Scientist: The target is a DUF6908 domain-containing protein from Flavobacteriaceae.

Target sequence: MKILNKTATNIFLRLVALAKENNGYVKLDNKKGVMPLIVEKVEQIEDYEIYSLAHYGTQNGDLMADPEMCFLLAQNDKDTIVMPYSFRNDYMGIDQIDLFIENGKIKGIRHKAVTKNVAFANTWLKNIQNQQLI

Starting minibinder: RRYRYTLEIDTDDPALAGAKALLRQIVDLLSDVEPEGPSDDEFKAIIEDFVDEVADRLGLSGLVRLTIEVV

A model of the two together, with the target as the first chain:
């Protein structure tokens, strides 16, 4: 399990703020020639929130994640911790979940995929900042 | 629930009260985990490394002791 670096965390919080301003769901489509980004609040649990970030394509009228990631957000007035815990790509047939959450509790944890998810997420969030001019 | 977590944070600095509370919340989220795949030693190492990383982010580096016991 790993947390986002500071740069990626700050970008993520800007995306979260946009989603909150739009009732928990926003589509960013701010630059020609780049994929739109969907930011969605997935769950509110007592002491943390879950958000998803996704790029979608279309195949035969079906939305295809390319990719989708879920993030656990824990914060207070001064500090923020963000942990990516899933990765999905429908074109590649990948659907990895590192934290299994049920009834607001973390029920299970997978070891090997966690490190790879955070490295991708740190890079992806920097790319999103450039793509969506945020 | 397979593990008992004991978290000690060696500071009384009121400027860190929020950081201490957030670290305790995060460790509490892990207290009900039933790991799938890793051995007990691998799981402890994963959690210890994670808590150290979070503590460093929160300005608590060198102030945190986490004990994980198999129950």
């Amino acid at each position: 399990m790993k947390i986002l670096n500071k740069t990626a965390t700050n970008i993520f919080l800007r995306l979260v703020a946009l989603a909150k301003e739009n009732n928990g769901y926003v589509k960013l489509d701010n630059k020609k020639g780049v994929m739109p980004l969907i930011v969605e609040k997935v769950e509110q649990i007592e002491d943390y929130e879950i958000y998803s970030l996704a790029h979608y394509g279309t195949q035969n009228g079906d939305l295809m994640a390319d990719p989708e990631m879920c993030f656990l957000l824990a914060q207070n007035d001064k500090d923020t911790i963000v942990m990516p815990y899933s990765f999905r790509n429908d074109y590649m047939g990948i659907d990895q979940i590192d934290l299994f959450i049920e009834n607001g509790k973390i029920k299970g944890i997978r070891h090997k995929a966690v490190t790879k998810n955070v490295a991708f997420a740190n890079t992806w969030l920097k790319n999103i900042q450039n793509q969506q001019l945020i | 629930r397979r593990y008992r977590y004991t978290l000690e944070i060696d500071t009384d600095d009121p400027a860190l009260a929020g950081a201490k509370a957030l670290l305790r919340q995060i460790v509490d989220l892990l207290s009900d985990v039933e790991p799938e795949g890793p051995s007990d030693d691998e799981f402890k190492a994963i959690i210890e490394d994670f808590v150290d990383e979070v503590a460093d982010r929160l300005g608590l580096s060198g102030l945190v002791r986490l004990t994980i016991e198999v129950v």

Colleague: All the structures and outcomes we discuss are computed, and none is measured.

Scientist: What happens when the binder's Glu53 is mutated to Tyr?

Colleague: The mutation is predicted to be severely damaging. Glu53, in the second helix, rests against the target's Lys2 and Ile3. With Tyr there, the complex has no reliable predicted arrangement, so we have no new contacts to interpret. A bulky, uncharged ring may suit this spot poorly, but that is a guess. The starting design remains the incumbent.

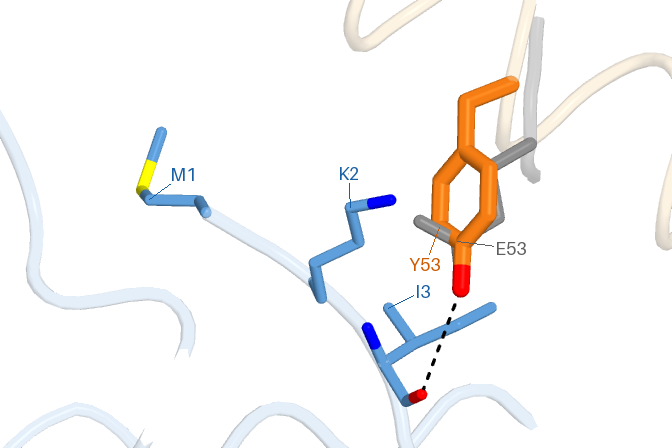
Glu53 to Tyr near target Met1, Lys2 and Ile3, with the old side chain gray, the new one orange and target residues blue. These views use one predicted model apiece and draw its polar contacts as dashes; only those that persist from model to model count as bonds in the text.

Scientist: What about Leu22 to Ile, in the binder's first helix?

Colleague: Predicted affinity falls, so Leu stays. It lies against the target's Ala74, Gln75 and Asp79. Ile keeps the latter two but trades Ala74 for Asn76, while binder Leu29 picks up target Ile106. The two side chains are equally large, which points to shape: Ile branches nearer the backbone and may not reach the same surface.

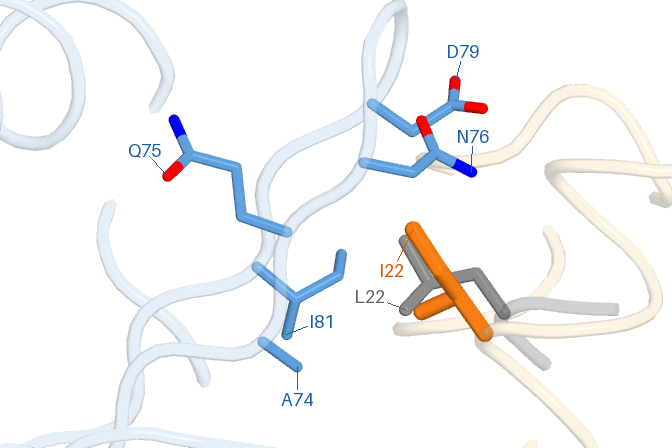
Leu22 to Ile, with target Ala74, Gln75, Asn76, Asp79 and Ile81.

Scientist: And Ala19 to Ser, in the same helix?

Colleague: It is predicted to be tolerated, with no real gain. The binder's Ala19 only grazes the target's Asn76 and Asp79, and the Ser hydroxyl adds a hydrogen bond to Asp79. At the edge of an interface, such a bond may merely replace one with water. The incumbent keeps Ala.

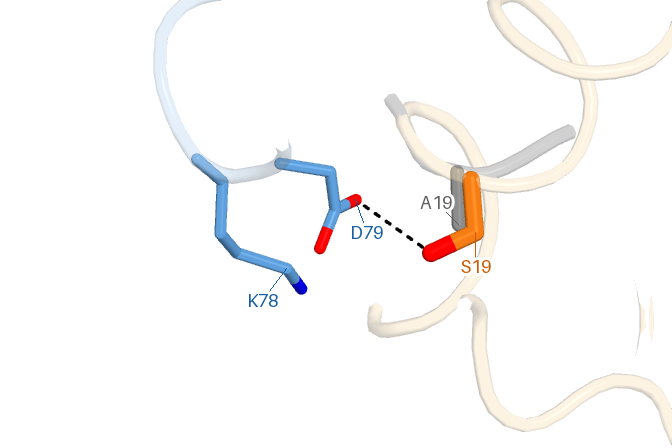
Ala19 to Ser beside target Lys78 and Asp79.

Scientist: How does the design with Phe43 to Ile fare?

Colleague: It is about level with the incumbent by the score and is not adopted. Phe43, in the binder's second helix, touches target Ile109, whereas the smaller Ile makes no lasting contact. Other contacts rearrange: binder Gln25 moves from target Asp47 to Tyr48, Leu29 reaches target Ile106, and Glu34 loses its backbone hydrogen bond to target Lys107. Either the ring contributes little or these shifts make up for it.

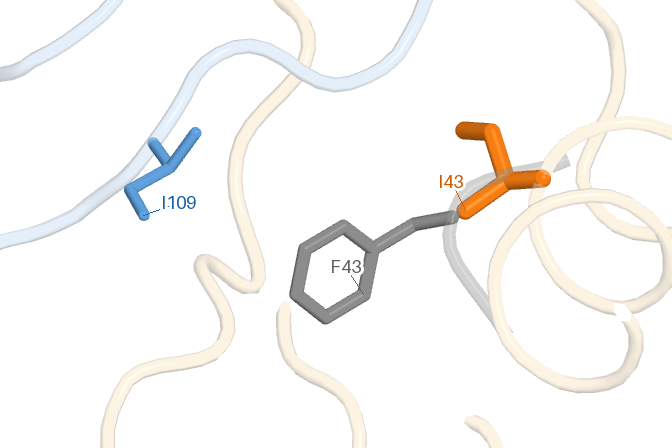
Phe43 to Ile, shown with target Ile109.

Scientist: What does Arg57 to Trp do in the second helix?

Colleague: It is predicted to destabilize the complex, and Arg is retained. The binder's Arg57 lies along the target's Ile3, Asn5, Lys6 and Ile81 and hydrogen-bonds to the backbone of Leu4. Trp keeps those four neighbors and adds Thr9, but bonds to the backbone of target Thr80 instead. Elsewhere, binder Ile26 loses target Ile81, although new contacts form with target Lys78 and Ile106. A rigid ring may be a poor substitute for Arg's flexible reach and polar tip, even though it touches more of the target.

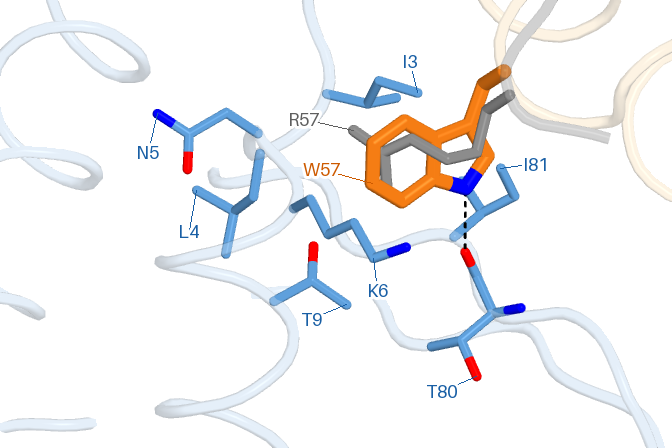
Arg57 to Trp among target Ile3, Leu4, Asn5, Lys6, Thr9, Thr80 and Ile81.

Scientist: What comes of Asp32 to Ala, at the end of the binder's first helix?

Colleague: Predicted affinity rises, and this design becomes the incumbent. Asp32 forms a salt bridge with the target's Lys105. Ala gives that up, settles against target Ile106, Lys107 and Ile109, and makes a backbone-to-backbone hydrogen bond with Ile109. Binder Gln25 shifts to target Tyr48 and Leu29 gains target Ile106, while Glu34 loses its backbone bond to target Lys107. The small, nonpolar side chain probably lets the helix end sit closer to this strand, which seems worth more than an exposed salt bridge.

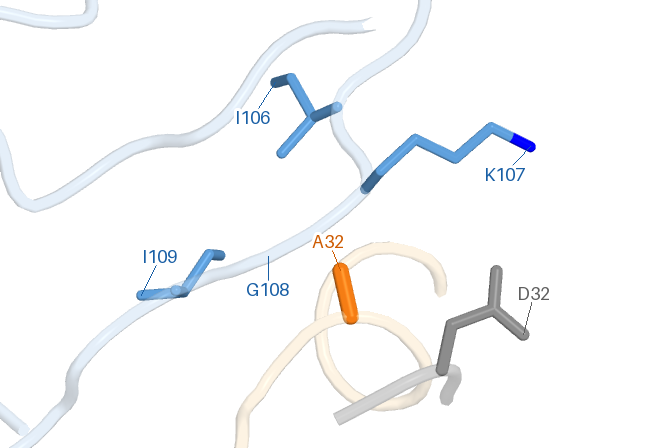
Asp32 to Ala by target Ile106, Lys107, Gly108 and Ile109, with the old binder overlaid on the new pose.

Scientist: With Ala32 in place, what about Ala19 to Gln?

Colleague: Predicted affinity is essentially unchanged, and the incumbent stands. Where the binder's Ala barely reaches the target, the longer Gln leans on target Asp79 and hydrogen-bonds to it. As with Ser, an added polar contact here seems to count for little.

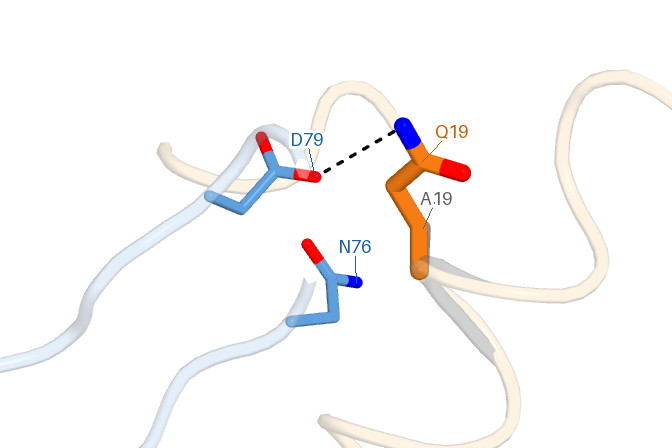
Ala19 to Gln near target Asn76 and Asp79.

Scientist: And Leu58 to Glu, in the binder's second helix?

Colleague: That is predicted to destabilize the complex greatly, so it is dropped. Leu58 sits against the target's Asp79 and Ile81. Glu gains a hydrogen bond to target Asn76, but loses Ile81 and brings its negative charge close to Asp79. The neighboring binder Arg57 also loses contact with target Ile3, Asn5 and Lys6. Charge repulsion and the loss of a hydrophobic contact probably combine to unseat this end of the helix.

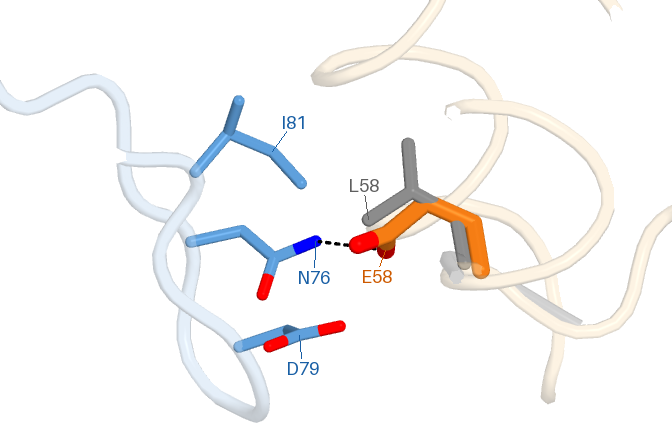
Leu58 to Glu, with target Asn76, Asp79 and Ile81.

Scientist: How does Glu36 to Asp do, in the loop between the binder's helices?

Colleague: It is predicted to be tolerated but brings no advantage, so Glu stays. In the incumbent, Glu36 touches the target's His111 and Lys112 and hydrogen-bonds to their backbone. The shorter Asp still touches both, exchanging those bonds for a salt bridge with Lys112. The two acids appear to serve about equally well by different means.

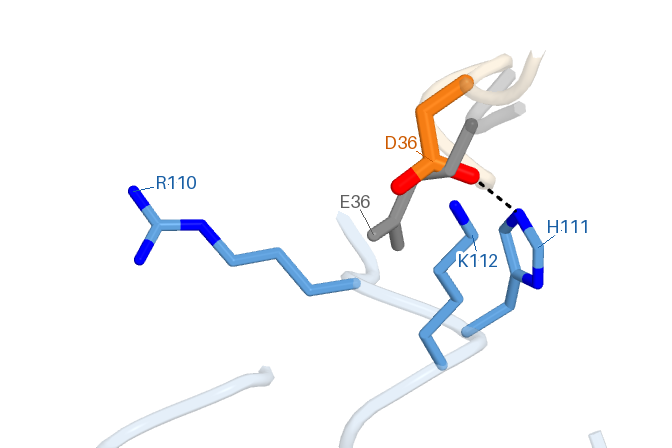
Glu36 to Asp alongside target Arg110, His111 and Lys112.

Scientist: What about Pro38 to Glu, in that same loop?

Colleague: This mutation is predicted to be advantageous, giving a new incumbent with both Ala32 and Glu38. Binder Pro38 has no consistent target contact once Ala32 is present. Glu hydrogen-bonds to the target's His111 and forms a salt bridge with Lys112. Binder Glu36 also gains contact with target Arg110 and a backbone hydrogen bond to Lys112, and Ala32 reaches target Gly108. A few contacts go, including binder Glu34's backbone bond to target Ile109. An acid plausibly complements this basic patch, and removing proline may also let the loop adjust.

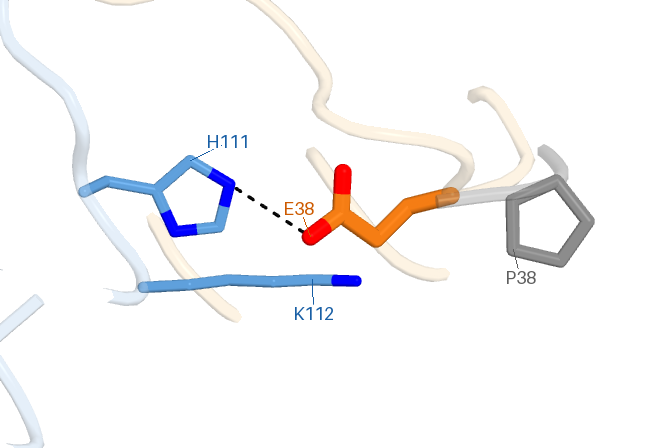
Pro38 to Glu next to target His111 and Lys112.

Scientist: Back in the first helix, what is the result of Leu29 to Asp?

Colleague: The design is roughly even with the incumbent by the score and is not kept. Binder Leu29 contacts the target's Ile106 and Ile109. Asp leaves them to touch and hydrogen-bond with target Tyr48, close to the like charge of target Glu46. Binder Leu22 also loses target Asp79. These changes might be expected to cost something, and the contacts do not fully explain why they don't.

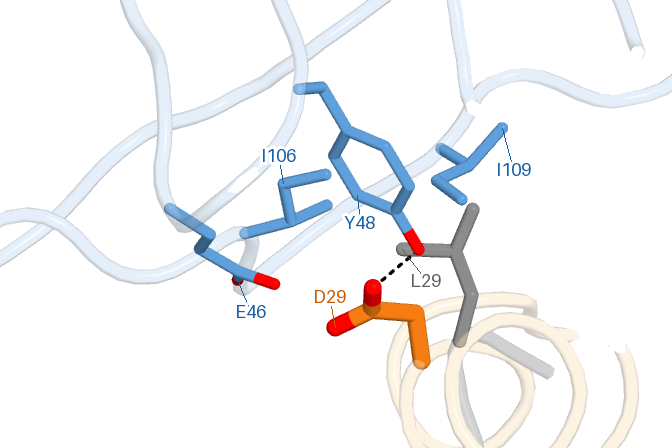
Leu29 to Asp amid target Glu46, Tyr48, Ile106 and Ile109.

Scientist: And the opposite charge, Leu29 to Arg?

Colleague: Predicted affinity again holds about steady, and Leu remains. Arg likewise gives up the two target isoleucines, lying against the target's Glu46 and Tyr48 and forming a salt bridge with Glu46. Since an acid, a base and a hydrophobe fare alike, this position seems able to use either neighboring surface without much preference.

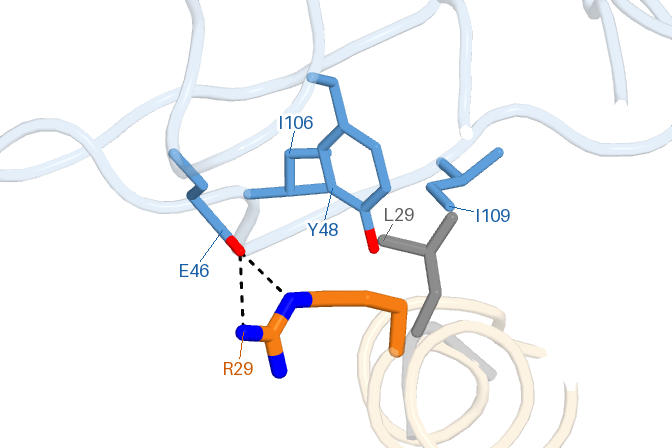
Leu29 to Arg, with target Glu46, Tyr48, Ile106 and Ile109.

Scientist: What does Glu34 to Gln do in the binder's loop?

Colleague: It is predicted to be neutral, leaving the incumbent as it is. Both Glu and Gln only brush the target's His111. With so little contact, the charge presumably has little to act on.

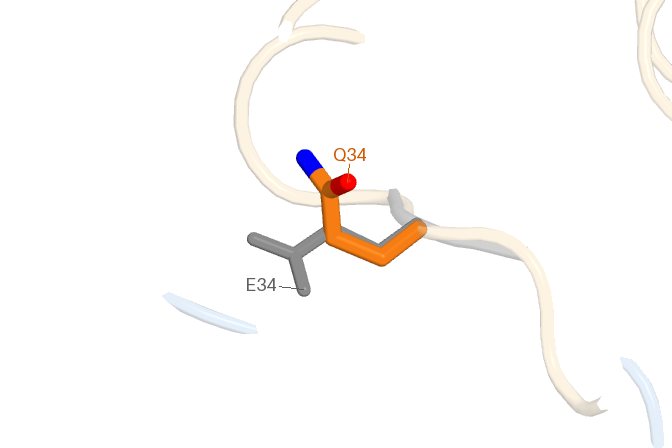
Glu34 to Gln, with no target residue near enough to be drawn.

Scientist: How about Glu53 to Asp?

Colleague: It is predicted to be tolerated, without enough difference to replace the incumbent. The binder's Glu53 now touches target Ile3 and hydrogen-bonds to its backbone. Asp swaps that for a salt bridge with target Lys2, and binder Gln25 regains a backbone hydrogen bond with target Tyr48. Taken with the Tyr design, this suggests that either acid suits the target's N-terminal segment while a large aromatic does not.

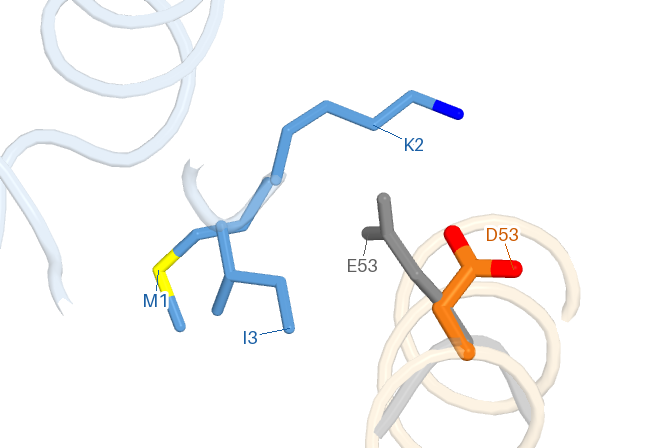
Glu53 to Asp beside target Met1, Lys2 and Ile3.

Scientist: What happens with Leu22 to Tyr?

Colleague: Predicted affinity falls sharply, so Leu is kept. Leu22 touches the target's Ala74, Gln75 and Asp79. Tyr loses Asp79, adds Asn76 and Ile81, and hydrogen-bonds to the backbone of Ala74, Gln75 and Ile81. Around it, though, binder Gly18 loses its backbone bond to target Asn76, Ile26 loses target Ala74, and Phe50 loses target Lys2. The ring probably makes room for itself at its neighbors' expense. Together with the Ile design, that suggests a site sensitive to both size and shape.

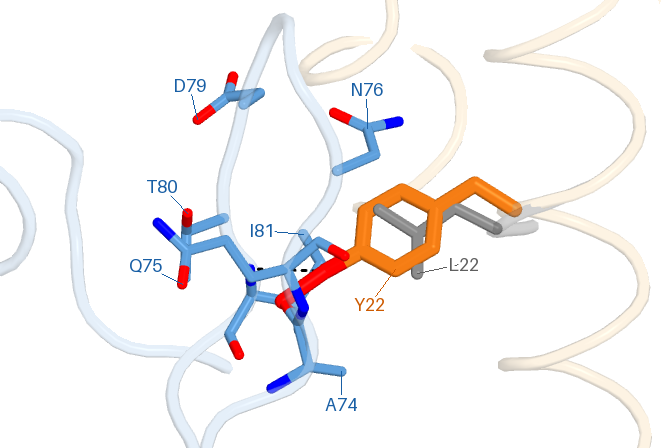
Leu22 to Tyr among target Ala74, Gln75, Asn76, Asp79, Thr80 and Ile81.

Scientist: And Ala19 to Lys?

Colleague: Predicted affinity hardly moves, and Ala stays. Lys turns a glancing contact into a salt bridge with the target's Asp79 and rests against it. Ser, Gln and Lys all engage that residue without benefit, probably because the site is exposed to solvent.

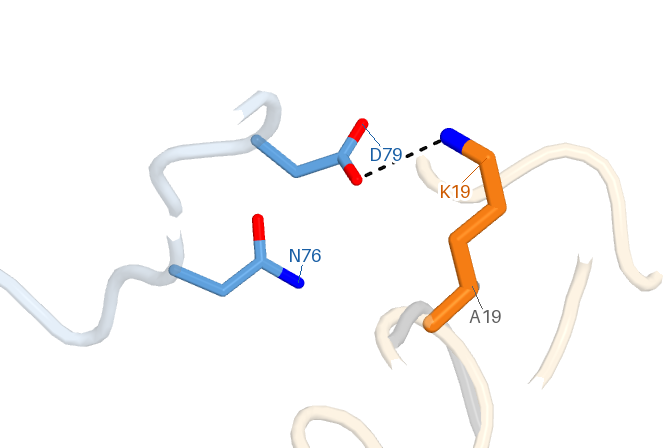
Ala19 to Lys near target Asn76 and Asp79.

Scientist: Which design is best overall?

Colleague: The one carrying Asp32 to Ala and Pro38 to Glu. It is far superior to the starting design by the score, and its interface is predicted with confidence.

Final sequence: RRYRYTLEIDTDDPALAGAKALLRQIVDLLSAVEPEGESDDEFKAIIEDFVDEVADRLGLSGLVRLTIEVV

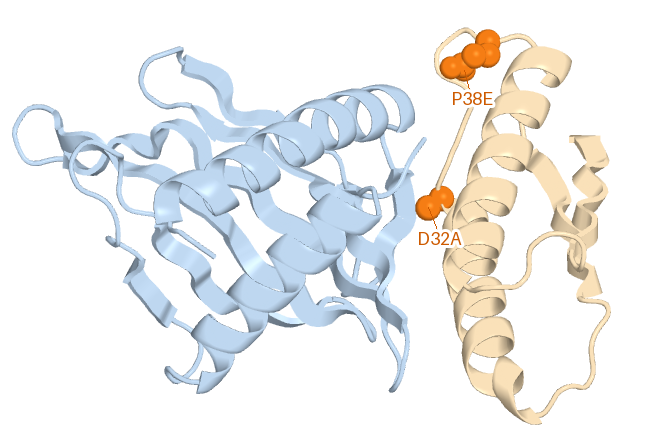
The final complex, with the target pale blue, the binder pale orange and the side chains changed from the start as orange spheres.

Scientist: So what does this target want from a binder?

Colleague: The predictions favor a hydrophobic center. Binder Leu22, Ile26, Val54 and Leu58 cover the target surface around Ala74, Asp79 and Ile81, with Leu preferred at 22 and 58. Phe50 lies against the target's first three residues, although its role, like that of Ile26 and Val54, is untested by mutation. Next to it, the predictions favor an acid at 53 and Arg at 57, which hydrogen-bonds to the target's Leu4 backbone and Thr9.

On the other side, they favor a small, nonpolar residue at binder position 32, close to the target strand from Ile106 to Ile109, and acids at 36 and 38 facing target His111 and Lys112. Binder positions 19, 29, 34 and 43 accept the substitutions tried with little predicted effect.

They disfavor bulky aromatics at binder positions 22, 53 and 57, Ile at 22, and a negative charge at 58 beside target Asp79. An extra hydrogen bond or salt bridge is no guarantee of higher predicted affinity, especially when it sits at the rim or disturbs the contacts around it.